# A minibinder against a MarR family regulator

## The starting interface

The starting design was an 88-residue minibinder set against a MarR family winged helix-turn-helix transcriptional regulator from Desulfovibrionaceae. All structures and binding effects here were computed, and would need confirming by experiment.

Target: MLKARDSLGYLSYKTSRVISNALAAKFAENGINVTVEQWRVLMPLSKVDGLPQGRIGEVLMQEKTGISRLVAGLERHGYVRRESDPQDRRLKRLFITDAGRELVERTIVLMHEVNDVVEQGIAPERLASAKEVMHKVLENLLGHPDPAVACSQEQPCDKEDD

Starting design: GPDDEPVDTPDSRFLISALSKLFGIKPSDVVVKRNKKGEVKPRVRVDVSNIKSPRDADLLMAILFNFDDKGEFSDETKEFIRSEIRKR

Binder Val44, in strand 2, and Val46, in the next loop, hydrogen-bonded to the target's backbone around Asp49, while binder Arg43 formed a salt bridge with that aspartate. The binder's helix 2 lay across target Met43, Pro44, Lys47 and Val59 and, with helix 3, reached the stretch from His144 to Cys151. Every mutation that follows was in the binder.

## Strand 2, its loop and helix 2

Introduced into the starting design, p.Val46Met + p.Leu60Met produced a predicted loss in binding. Met46 kept the loop's contact with target Val48 and reached Leu51, but the backbone hydrogen bond to target Asp49 gave way to one with Arg93. In helix 2, Met60 lost leucine's faint contact with target Val48. Either flexible methionine could have been responsible, and both were dropped.

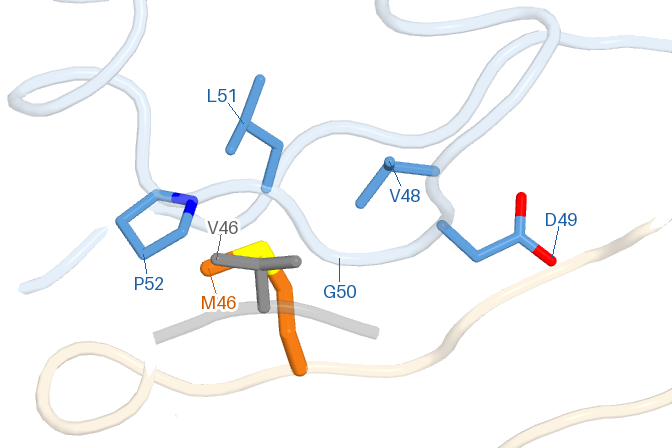
Position 46 in p.Val46Met, with the old side chain gray, the new one orange, and target Val48, Asp49 and Leu51 blue. In every panel, a dashed line is a polar contact in that particular model; the description keeps to bonds found in a majority of the models.

The second trial, p.Asp58Glu + p.Asp69Lys, was worth a look because it improved predicted binding. In helix 2, Asp58 had sat near the like-charged target Asp146; Glu58 still touched Pro147 but escaped that pairing. Lys69, in a loop that had made no lasting contact there, only grazed target His112 and Glu160. Reduced repulsion may have helped, though neither mutation was isolated. This pair became the working design.

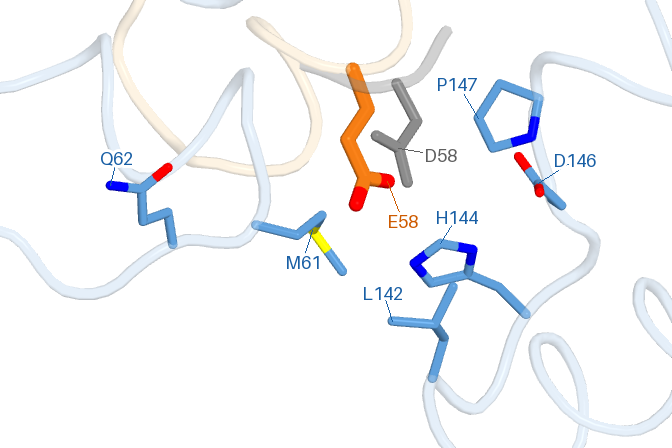
The p.Asp58Glu site with target Asp146 and Pro147.

Once p.Arg43Leu + p.Leu59Pro was in the sequence, predicted affinity was far lower, and no reliable placement of the binder emerged. Leucine could not replace Arg43's salt bridge to target Asp49. Leu59 had only brushed target Pro147, but a proline there might have distorted helix 2. The pair was discarded.

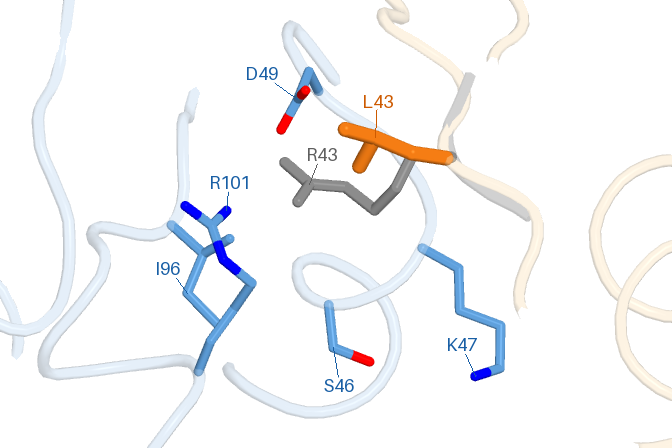
The p.Arg43Leu variant laid onto the earlier pose, with target Asp49 and Arg101.

Modeling suggested that, upon p.Ser53Thr + p.Glu58Met, the binder roughly retained its affinity. Loop position 53 stayed in marginal contact with target Arg55, while Met58 traded target Pro147 for target Met61. Position 58 apparently did not need an acid, but the working design stayed as it was.

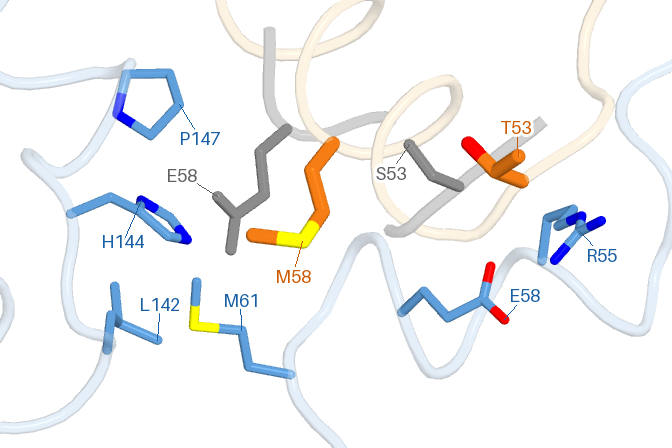
The p.Ser53Thr + p.Glu58Met sites with target Arg55, Met61 and Pro147.

For p.Asp47Pro + p.Leu59Phe, predicted binding fell far below the working design. Loop position 47 skimmed target Arg93 before and after, and Phe59 actually rested more firmly on target Pro147 than leucine had. The contacts did not explain so large a loss, although proline may have constrained the loop. Neither mutation was kept.

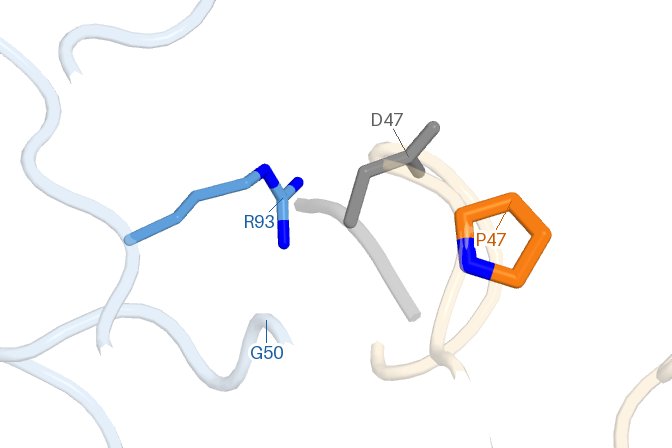
The p.Asp47Pro site with target Gly50 and Arg93.

Introduced into the working design, p.Arg43Tyr + p.Glu58Lys produced a large predicted loss and left no dependable bound structure. Tyrosine removed the charge that had paired with target Asp49, and lysine reversed the charge beside target Pro147. Both rejected pairs that replaced Arg43 had now lost the pose, which cast suspicion on that salt bridge without isolating it.

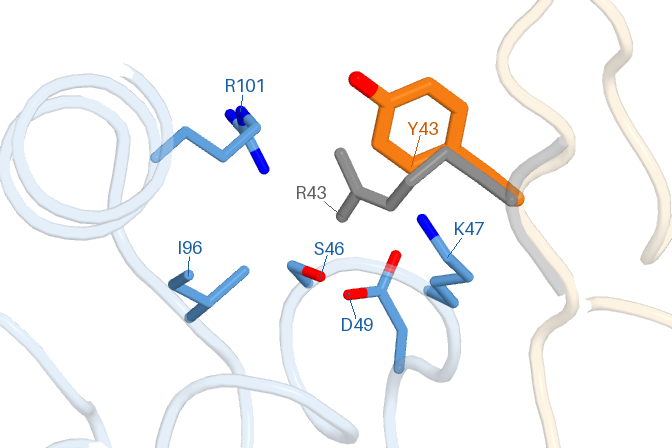
The p.Arg43Tyr variant laid onto the earlier pose, with target Lys47, Asp49 and Arg101.

The single mutation p.Val46Ala was worth a look because it impaired predicted binding. Valine had nestled against target Val48 and Leu51, with backbone hydrogen bonds to Asp49 and Arg93. Alanine made only glancing contact, and the binder shifted. Valine's branched side chain probably helped seat this loop, and it stayed.

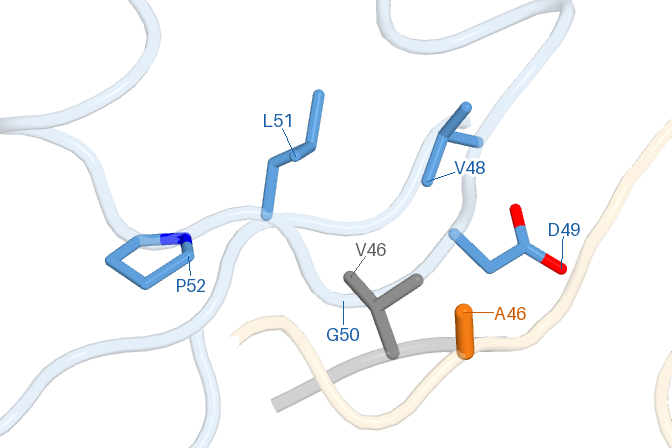
The p.Val46Ala site with target Val48, Asp49 and Leu51.

## Helix 2 and the loop after it

With p.Arg55Gln + p.Lys70Asn in the sequence, expected affinity was about the same. Binder Arg55, early in helix 2, had hydrogen-bonded to target His144 and the Pro145 backbone; glutamine held no stable contact. Asn70, in the loop, gave up a slight touch on target Gln155. Those interactions seemed dispensable, and the pair was not adopted.

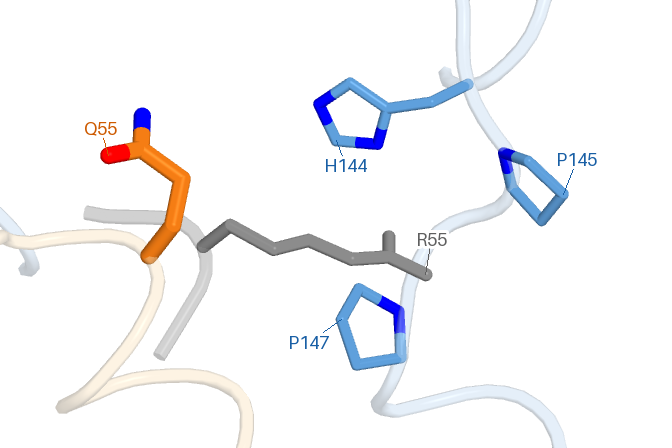
The p.Arg55Gln site with target His144, Pro145 and Pro147.

Modeling suggested that, upon p.Lys69Arg, affinity held about level. Lysine had scarcely reached target His112 and Glu160, and arginine found no lasting partner, as suited a position at the fringe of the interface. Lys69 remained.

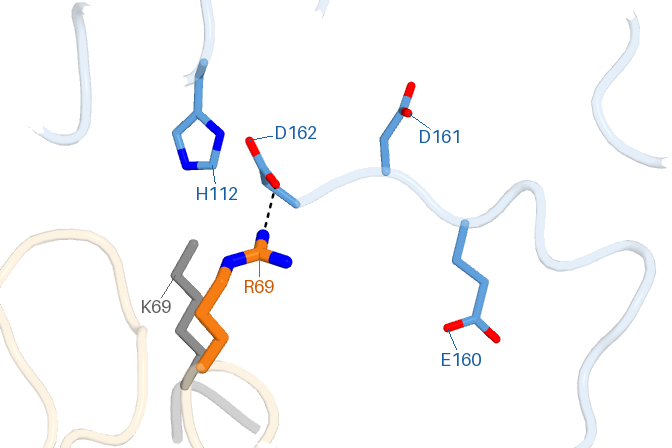
The p.Lys69Arg site with target His112 and Glu160.

For p.Pro54Ala, the predicted result was a gain over the working design. Both residues leaned on target Glu58 from the start of helix 2, so the differences lay nearby. Binder Ile51 now met target Leu51, binder Glu58 met target Val59, and binder Val48 gained a backbone hydrogen bond to target Asp85, although binder Thr77 lost its bond to target Cys151. Removing the rigid ring may have let this region settle. Ala54 was carried forward.

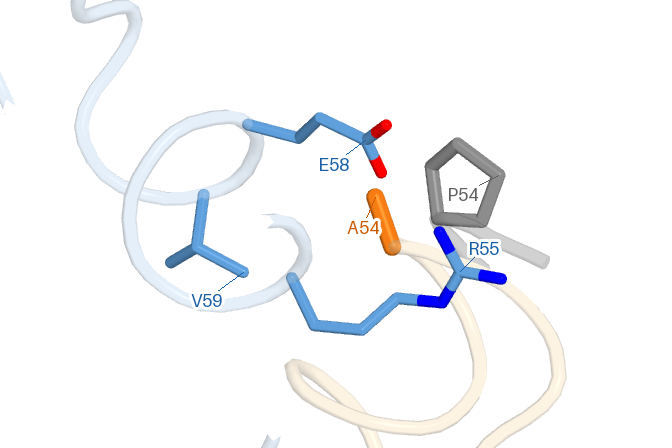
The p.Pro54Ala site with target Arg55, Glu58 and Val59.

Introduced into this new working design, p.Leu60Glu produced a large predicted loss. Leu60 had covered target Val48; glutamate instead formed a salt bridge with target Arg55. The binder moved, and its Val46 lost contact with target Val48 and Arg93. The new ion pair apparently could not repay the lost hydrophobic fit, so leucine stayed.

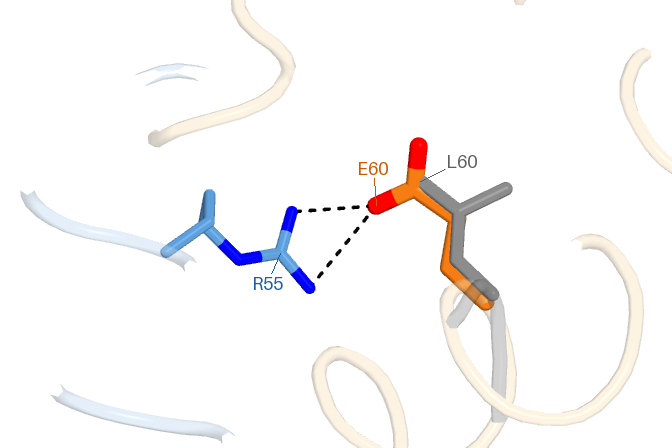
The p.Leu60Glu site with target Arg55, the old binder laid onto the new pose.

## The face of helix 2 and the flanking loops

The pair p.Val46Leu + p.Asp68Glu was worth a look because it greatly impaired predicted binding. Leu46 kept valine's contacts and added target Gly50, while Glu68 preserved the loop's salt bridge to target Lys47. Elsewhere, binder Asp47 and Val48 let go of target Arg93 and Asp85, respectively. These modest changes did not readily account for the drop, and the pair was set aside.

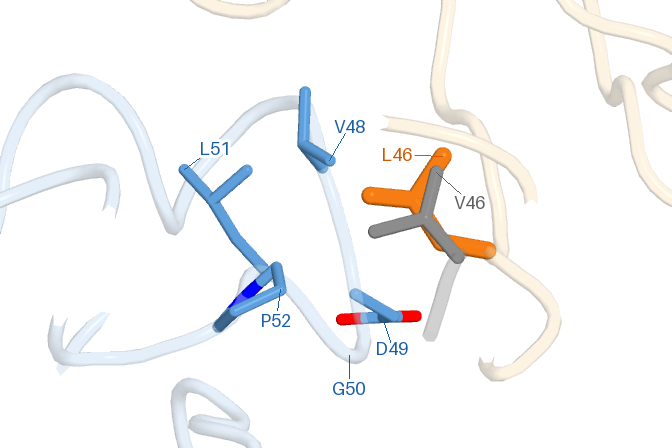
The p.Val46Leu site with target Val48, Gly50 and Leu51.

Once p.Arg55Tyr + p.Met61Leu was in the sequence, predicted affinity was higher. Binder Arg55 had by then merely rested on target His144, whereas tyrosine lay against both His144 and Pro147, ring-shaped side chains that suit an aromatic partner. Leu61 kept methionine's contacts with target Pro44 and Val59, using a less flexible side chain. Either could have contributed, and both joined the working design.

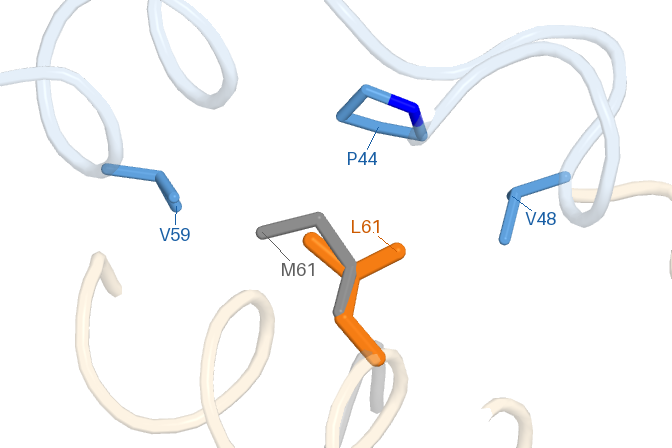
The p.Met61Leu site with target Pro44, Val48 and Val59.

Modeling suggested that, upon p.Leu64Asp, the binder lost much of its affinity. From helix 2, Leu64 had pressed against target Lys47; aspartate hardly reached it despite the opposite charge. Binder Asp68 also lost its salt bridge to that lysine, and binder Asn66 its hydrogen bond to target Cys151. Lysine's long hydrocarbon stem probably needed a nonpolar neighbor, and Leu64 was retained.

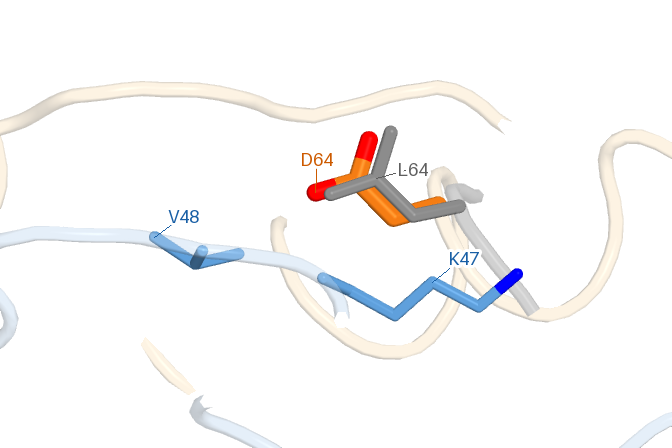
The p.Leu64Asp site with target Lys47 and Val48.

For p.Glu58Arg, the predicted result was parity with the working design. Arginine kept the contact with target Val59 and added a hydrogen bond to the backbone of target Glu58, to no clear benefit. This tolerance of a positive charge pointed further toward Arg43 in the earlier p.Arg43Tyr + p.Glu58Lys loss. Binder Glu58 stayed.

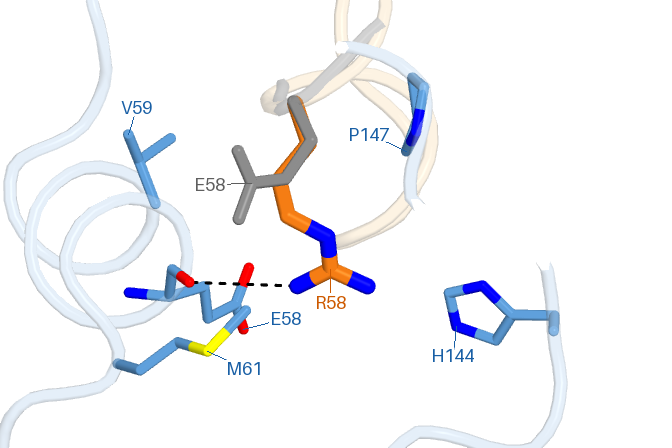
The p.Glu58Arg site with target Glu58 and Val59.

Introduced into the working design, p.Lys69Asn produced no net change in predicted binding. Neither side chain held on to the target, so a positive charge here seemed unnecessary. The mutation was not taken up.

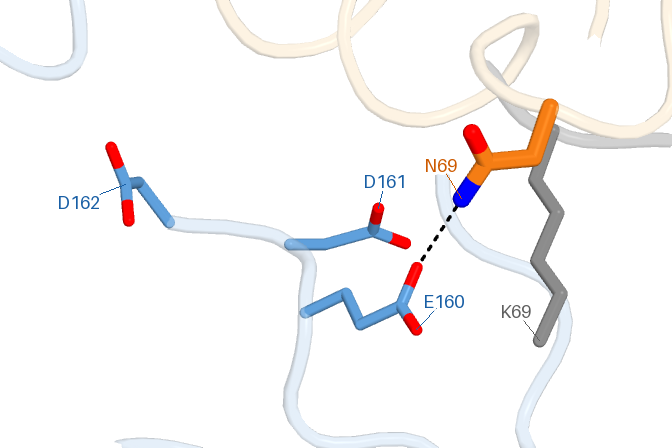
The p.Lys69Asn site with target Glu160, Asp161 and Asp162.

## The interface as a whole

The best design carried p.Pro54Ala + p.Arg55Tyr + p.Asp58Glu + p.Met61Leu + p.Asp69Lys. It had a confidently modeled interface and was predicted to bind far better than the start.

Final design: GPDDEPVDTPDSRFLISALSKLFGIKPSDVVVKRNKKGEVKPRVRVDVSNIKSAYDAELLLAILFNFDKKGEFSDETKEFIRSEIRKR

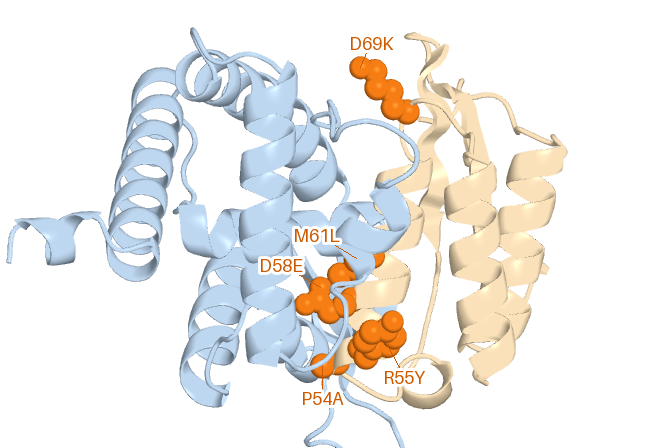
The final complex, with the target pale blue, the binder pale orange and the changed side chains as orange spheres.

The predictions favored a binder that paired its backbone with the target around Asp49, through Val44 and Val46, and offered that aspartate Arg43. Valine suited position 46: alanine fared worse, as did pairs containing methionine or leucine.

Along helix 2, they favored nonpolar side chains: Leu60 on target Val48, Leu64 on target Lys47, and Ala54 in place of proline. Tyr55 on target His144 and Pro147 and Leu61 on target Pro44 and Val59 were favored as a pair. Binder Phe65, Asn66, Thr77 and Phe80 completed the interface at target Met43 and Cys151 but were never varied, while positions 58 and 69 accepted several chemistries.

The clearest thing to avoid was an acid at binder position 60 or 64, even with a positive target residue nearby. Replacing Arg43, Asp47 or Leu59 also looked risky, though only within paired mutations.